The starting design is a 67-residue minibinder against a resolvase/invertase-type recombinase catalytic domain-containing protein from Erysipelotrichales.

Target sequence: MKNSLKVWIHCRVSNEHERYLLNYQKKKLLHLVNHSNLRVIGISSEVSKGTNPHSREISTMKTYAKRKEIDAILVYDPTRILVYDDMFAEFKMYCEMNDVVVISLQEIETSFQSFMLSK

Starting binder: SREEQLAAAMRPFEGNGAAFYVAYAIFLVRLEEEGLLEEFRLLEARFSDRTERFAERRNRERGEPRR

In silico complex, binder last:
């Protein structure tokens, strides 16, 4: 049996009027992961401004990372975690210190599109 | 070559084995959606072996719990 990396999916939108976009993020990310060999450990989502690095959801992901219970955190784009670059960089560094990569569909798709264009 | 093209696209993820694993896993889904998976089958075997060996090492290092 193949050993699958363990992934946490996180989604966020800034206000209740954007809640329909939360479902879009969740469905898009789950579609890709469910058709892959990745193992989903958990999914979190929130309606918040993305400015609190101590929110319940951020803290939960940090706990899973510290306990080495996940290998990666997958988001639609980096601002889904925290909107300020310095806060996101700190979160990403914390996860990487625990061997957990923070990676976005945005950066993966950018690379995929560059591959498609090289044809 | 097509191998060189795929390697170039995957280069941003080379510095982290988990990043490479996740990116490649999603790349395969995207290739299949575009109808290109058969074209890259030989390259798939090589990259899949690489990601499988990374996952095996990670499991040994972490003692992956059975769930």
């Amino acid at each position: 049996m193949k050993n699958s990396l363990k992934v946490w999916i996180h989604c966020r939108v800034s206000n209740e009027h954007e809640r329909y976009l939360l479902n879009y993020q969740k469905k898009k990310l789950l579609h890709l992961v469910n058709h892959s060999n990745l193992r989903v450990i958990g999914i979190s989502s929130e309606v918040s401004k993305g400015t609190n690095p101590h929110s319940r959801e951020i803290s939960t992901m940090k706990t899973y990372a510290k306990r080495k219970e996940i290998d990666a955190i997958l988001v639609y784009d980096p601002t889904r975690i925290l909107v300020y670059d310095d806060m996101f960089a700190e979160f990403k560094m914390y996860c990487e210190m625990n061997d957990v990569v923070v990676i976005s569909l945005q950066e993966i798709e950018t690379s995929f599109q560059s591959f498609m264009l090289s044809k | 070559s097509r191998e060189e093209q795929l390697a170039a696209a995957m280069r941003p993820f080379e510095g982290n084995g988990a990043a490479f694993y996740v990116a490649y896993a999603i790349f395969l889904v995207r290739l299949e959606e575009e109808g290109l998976l058969e074209e890259f089958r030989l390259l798939e075997a090589r990259f899949s072996d690489r990601t499988e060996r990374f996952a095996e090492r990670r499991n040994r290092e972490r003692g992956e719990p059975r769930r």

All structures and binding effects described here come from computation rather than measurement.

The binder's second helix runs through the middle of the interface, setting Ile26, Phe27 and Leu31 against a hydrophobic surface formed by target Leu74, Ile108, Phe112 and Phe115. Its first helix adds Leu6 and Phe13, and Asn16, in the connecting loop, rests on target Val101. From the third helix, Arg58 and Arg62 form salt bridges with target Asp71.

Each candidate makes substitutions in the template, the best binder so far.

## Candidate 1

Q: Where does E52D stand relative to the template in predicted binding?

A: Level with it. Binder Glu52, in the third helix, has no steady partner, and the shorter aspartate keeps the charge while only grazing target Lys2. The template is unchanged.

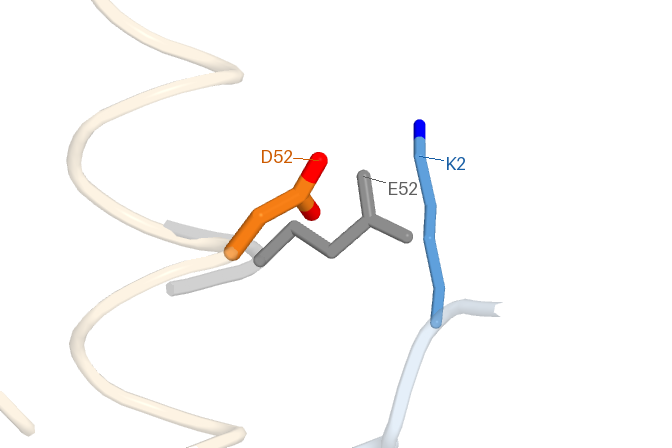
E52D beside target Lys2, with the old side chain gray, the new one orange and target residues blue. In every panel, a dashed line is a polar contact in that particular model; the text follows the consensus of the predictions, so the two can differ.

## Candidate 2

Q: Is E56M expected to improve binding?

A: No, it is neither better nor worse. Glutamate and methionine alike just brush target Asn3 from the third helix, so the added hydrophobic surface seems to find little to cover. Glu56 stays in the binder.

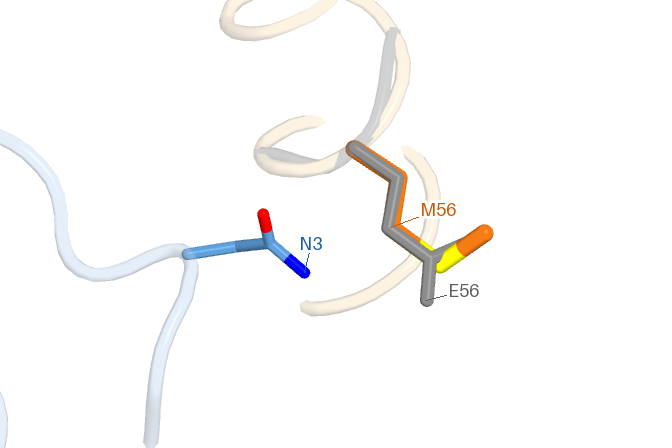
E56M beside target Asn3.

## Candidate 3

Q: What is the computed outcome of E52D+E64R?

A: No meaningful shift, and neither is kept. Binder Asp52 has no steady contact. In the binder's tail, Arg64 gains a salt bridge to target Asp71 and a hydrogen bond to the backbone of target Lys68. However, it lies against target Lys6 as the glutamate did, and repulsion between the positive charges may cancel those gains.

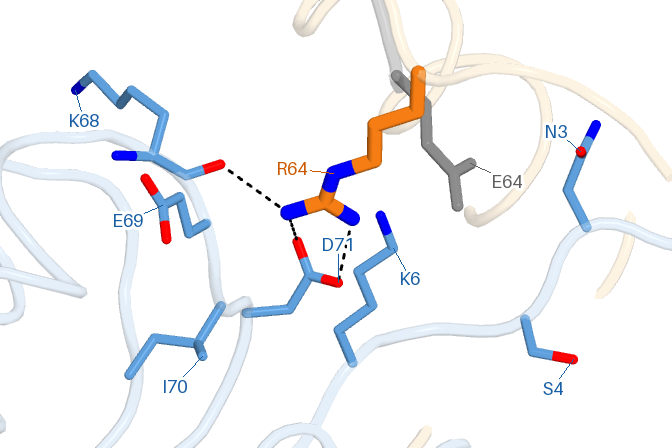
E64R among target residues including Lys6, Lys68 and Asp71.

## Candidate 4

Q: Does N16L+E56R favor or disfavor binding in the model?

A: It does neither, so the template stands. Binder Leu16 touches target Val101 more lightly than asparagine did, while Arg56 settles more fully against target Asn3. Elsewhere, binder Ala19 replaces Ala18 on target Val101, binder Tyr21 loses its hydrogen bond to target Asn37, and the third helix picks up target Ser4 and Leu5.

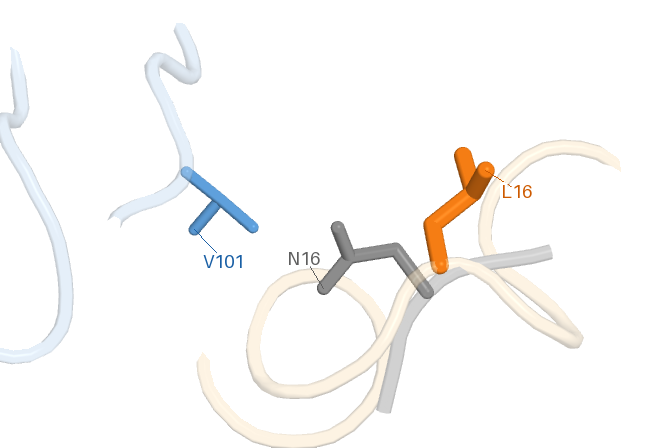
N16L beside target Val101.

## Candidate 5

Q: Where do the predictions place N59A relative to the template?

A: Ahead of it. Binder Asn59 only skims target Asn3, whereas alanine packs against it. A small side chain well suited to helices may let the third helix sit more snugly. Binder Arg66 also reaches target Met1, although binder Arg62 loses a hydrogen bond to the backbone of target Asn98. This candidate becomes the template.

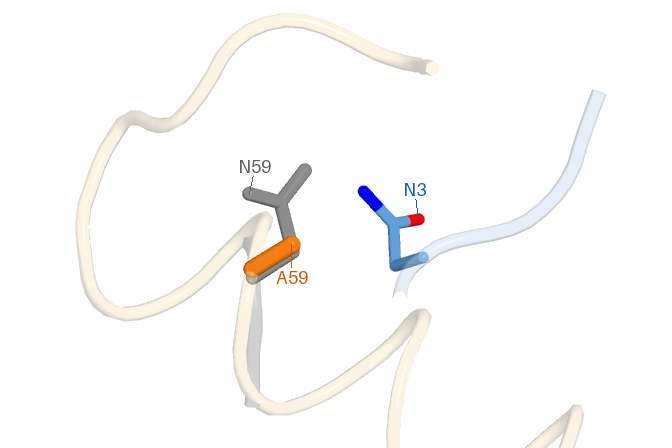
N59A beside target Asn3.

## Candidate 6

Q: Does A8E+R67Q represent an improvement in predicted binding?

A: No, it is about the same, and neither is adopted. Position 8, in the binder's first helix, has no steady contact either way. At the binder's tip, Gln67 lies against target Met1 and Lys2. It escapes arginine's repulsion from target Arg39 but gives up a backbone hydrogen bond with target Lys2, possibly an even trade.

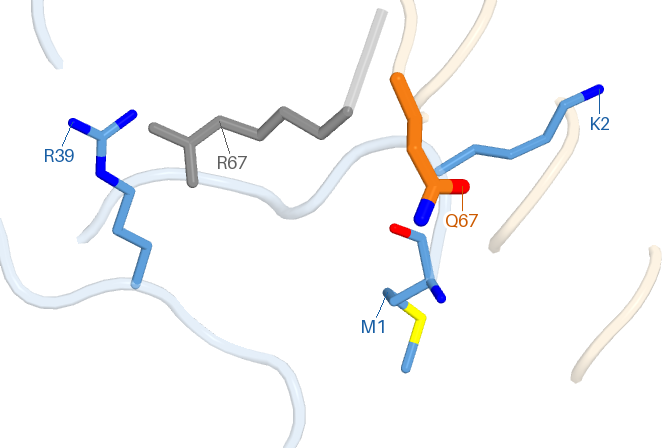
R67Q with target Met1, Lys2 and Arg39.

## Candidate 7

Q: What does A19F+V22N do to modelled binding?

A: It brings a large reduction, and the pair is dropped. In the template's second helix, Ala19 grazes target Val101 and Ile103, and Val22 rests on target Leu38 and Ile103. The candidate cannot be placed reliably. A bulky ring may crowd this patch, or a polar amide may be costly to bury, but the two effects cannot be separated.

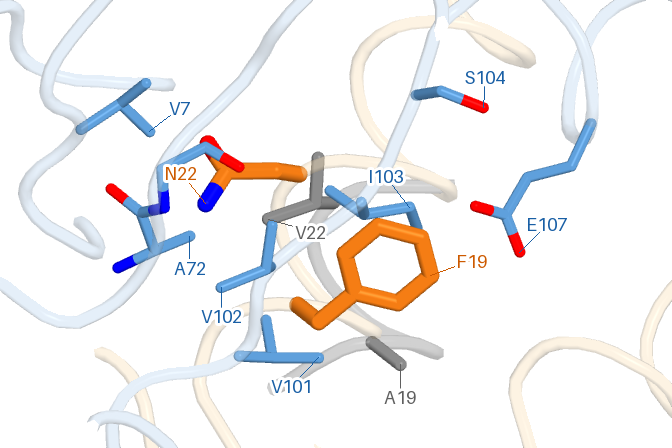
A19F+V22N laid onto the template's pose, near target residues including Val101 and Ile103.

## Candidate 8

Q: Is F40Y+R67Q predicted to favor or disfavor binding?

A: Neither, and the template stays. In the third helix, tyrosine preserves phenylalanine's contact with target Phe115, with no evident benefit from its hydroxyl. Binder Gln67 meets target Met1, leaving target Lys2 and Arg39.

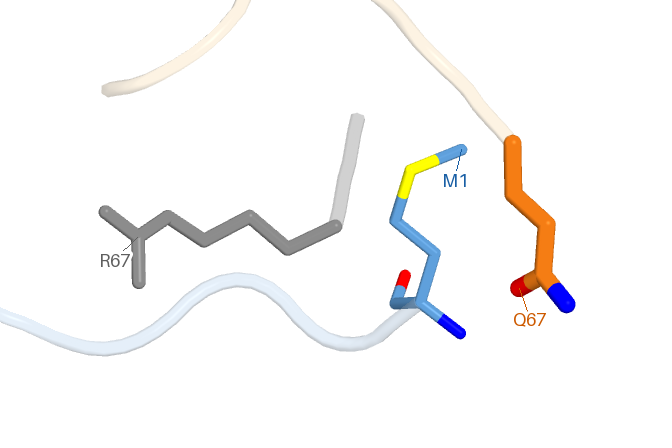
R67Q beside target Met1, with the old binder laid onto the new pose.

## Candidate 9

Q: How does R67Q alone compare with the template in computed binding?

A: Level with it. Glutamine again sheds both the backbone bond to target Lys2 and the repulsion from target Arg39. It contacts target Met1, which binder Arg66 releases. The template is unchanged.

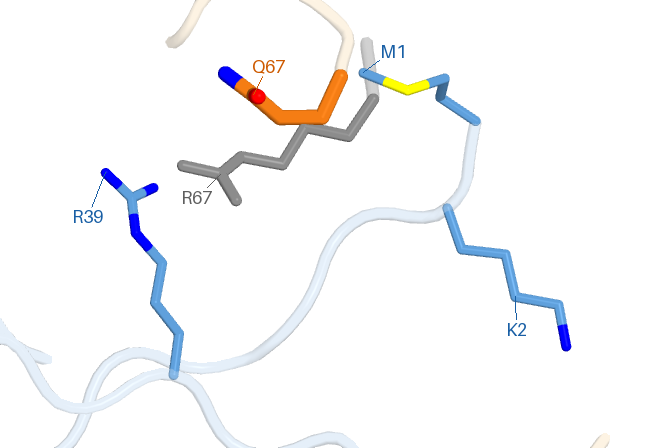
R67Q with target Met1, Lys2 and Arg39.

## Candidate 10

Q: Does E56R improve predicted binding?

A: No, it is neither better nor worse, and is not kept. Like glutamate, arginine only brushes target Asn3 here, suggesting that charge matters little at this peripheral position.

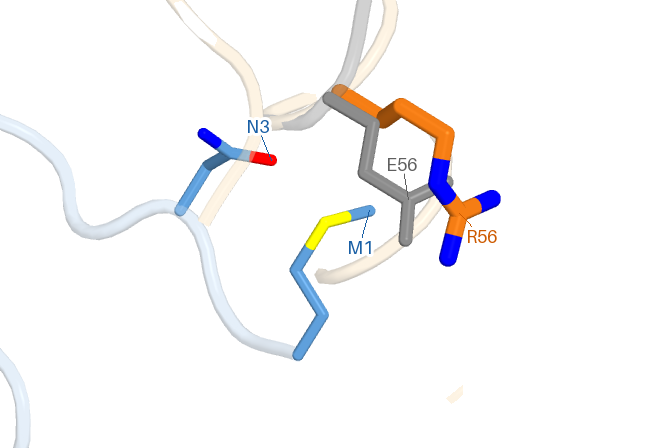
E56R with target Met1 and Asn3.

## Candidate 11

Q: What binding outcome is expected from R66M?

A: No meaningful shift. The binder's tail exchanges arginine's contact with target Met1 for a light methionine touch on target Asn3, which also gains a hydrogen bond with the backbone of binder Pro65. The tail appears to rearrange at little cost, and the template stands.

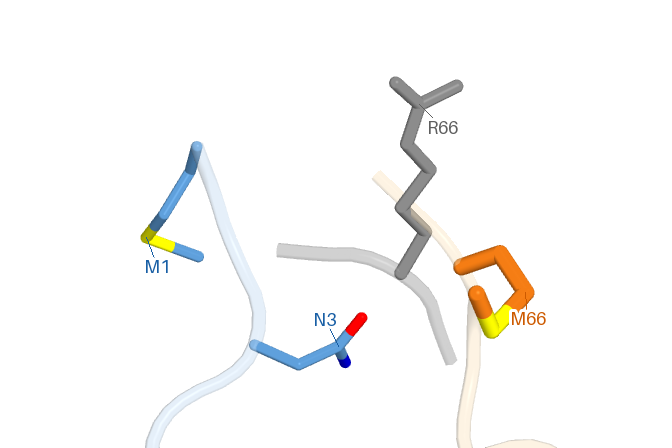
R66M with target Met1 and Asn3.

## Candidate 12

Q: Does L31R+R62Q favor or disfavor computed binding?

A: It disfavors binding and is discarded. Binder Leu31 nestles against target Phe112 and Phe115, whereas arginine merely grazes the first. Binder Gln62 hydrogen-bonds to target Lys6 and Asp71, but lacks arginine's salt bridge and its bonds to the backbone of target Lys68 and Ile70. Lost hydrophobic packing, lost charge pairing or both could be responsible.

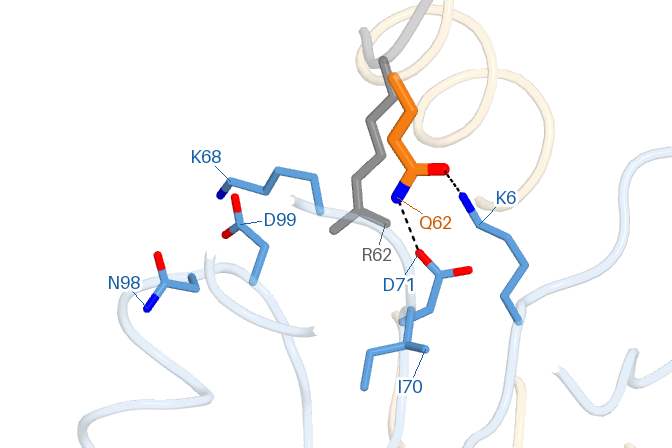
R62Q among target residues including Lys6, Lys68, Ile70 and Asp71.

## Candidate 13

Q: Where does N16I stand against the template in predicted binding?

A: Far behind, so the binder keeps Asn16. Isoleucine scarcely reaches target Glu96 and Val101, where asparagine rested on the latter, and binder Tyr21 loses its hydrogen bond to target Asn37. Yet N16L+E56R shows similar losses without a penalty, so contacts alone do not explain the drop. Isoleucine branches closer to the backbone than leucine does, which may strain this loop.

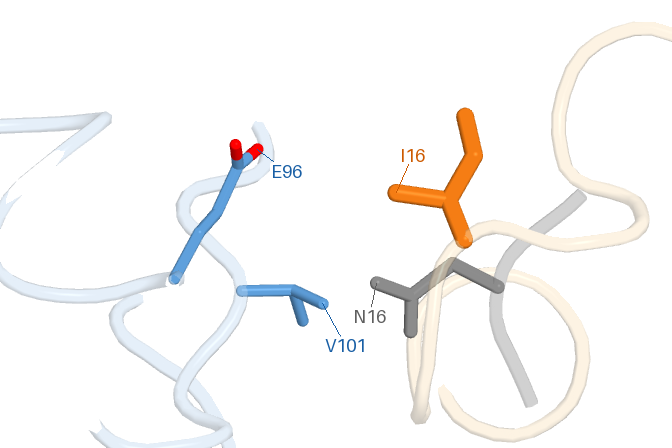
N16I with target Glu96 and Val101.

## Candidate 14

Q: Does F40L+R67Q represent an improvement in modelled binding?

A: Yes, an improvement, and both join N59A in the template. Binder Leu40 gives up phenylalanine's contact with target Phe115, which neighboring binder Glu39 now touches. Binder Gln67 leaves target Lys2 and Arg39 and just skims target Met1. Since R67Q alone is neutral, the gain probably depends on F40L, by itself or in combination. Removing the ring may ease packing, though the contacts offer no clear explanation.

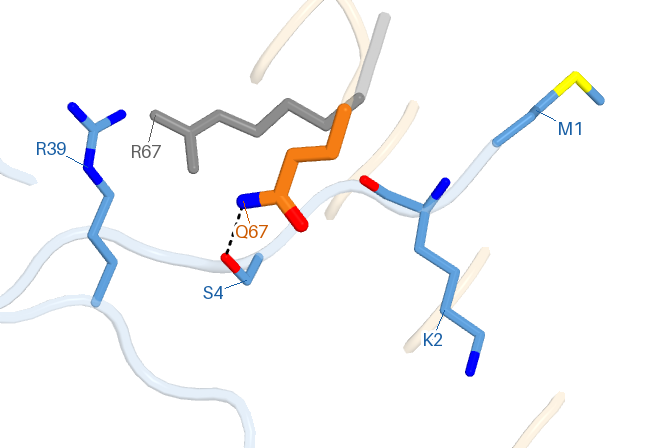
R67Q with target Met1, Lys2, Ser4 and Arg39.

## Candidate 15

Q: What is the predicted binding outcome of R2M+F13I?

A: A large reduction, and neither is retained. In the binder's first helix, Met2 keeps arginine's contact with target Phe115. Binder Ile13 still meets target Ile103 and Ile108 but no longer reaches target Glu107 and Ser111. Losing the broad aromatic ring is a plausible cause, although neither substitution is tested alone.

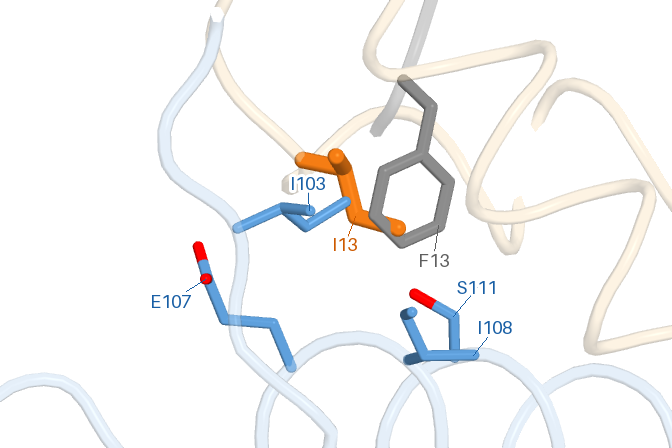
F13I with target Ile103, Glu107, Ile108 and Ser111.

## Candidate 16

Q: Is L31G expected to favor or disfavor binding?

A: It strongly disfavors binding, and the template stands. Binder Leu31 spans target Phe112 and Phe115, but with glycine no dependable bound arrangement emerges. Glycine removes the hydrophobic side chain and tends to destabilize helices, so both packing and fold may suffer.

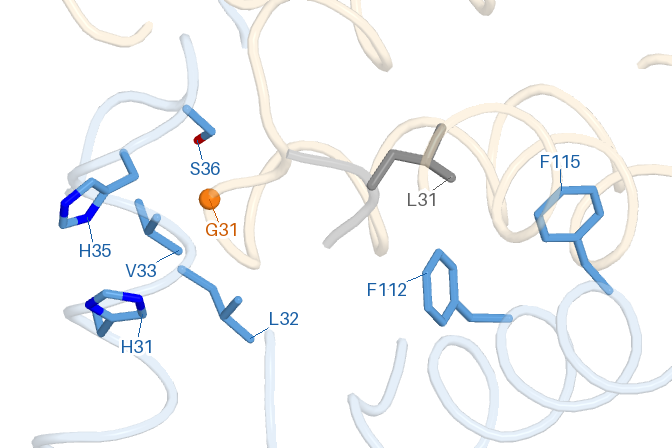
L31G laid onto the template's pose, with target residues including Phe112 and Phe115.

## The resulting design

The best design overall is candidate 14, carrying F40L+N59A+R67Q. It is predicted to bind far better than the starting design, and its interface is modelled with confidence.

Final binder: SREEQLAAAMRPFEGNGAAFYVAYAIFLVRLEEEGLLEELRLLEARFSDRTERFAERRARERGEPRQ

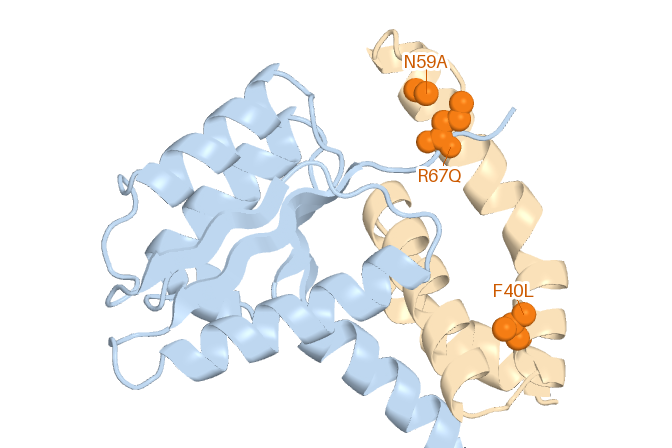
The final complex, with the target pale blue, the binder pale orange and the side chains of F40L+N59A+R67Q as orange spheres.

## What this target wants

The predictions favor hydrophobic coverage of target Ile103, Ile108, Phe112 and Phe115, supplied by binder Phe13, Ile26, Phe27 and Leu31. Beside this patch, they favor a small residue at binder position 19 and a nonpolar one at 22, although these are only tested together. Binder Arg58 and Arg62 provide positive charge opposite target Asp71.

At the edges, the predictions favor alanine at binder position 59 and, alongside Gln67, leucine over an aromatic ring at 40. The substitutions tried at binder positions 8, 52, 56, 64 and 66 make little difference, as does R67Q alone.

The clearest things to avoid in the binder are glycine at 31 and isoleucine at 16. The predictions also count against A19F+V22N, L31R+R62Q and R2M+F13I, each of which alters a residue packed against the target's hydrophobic surface.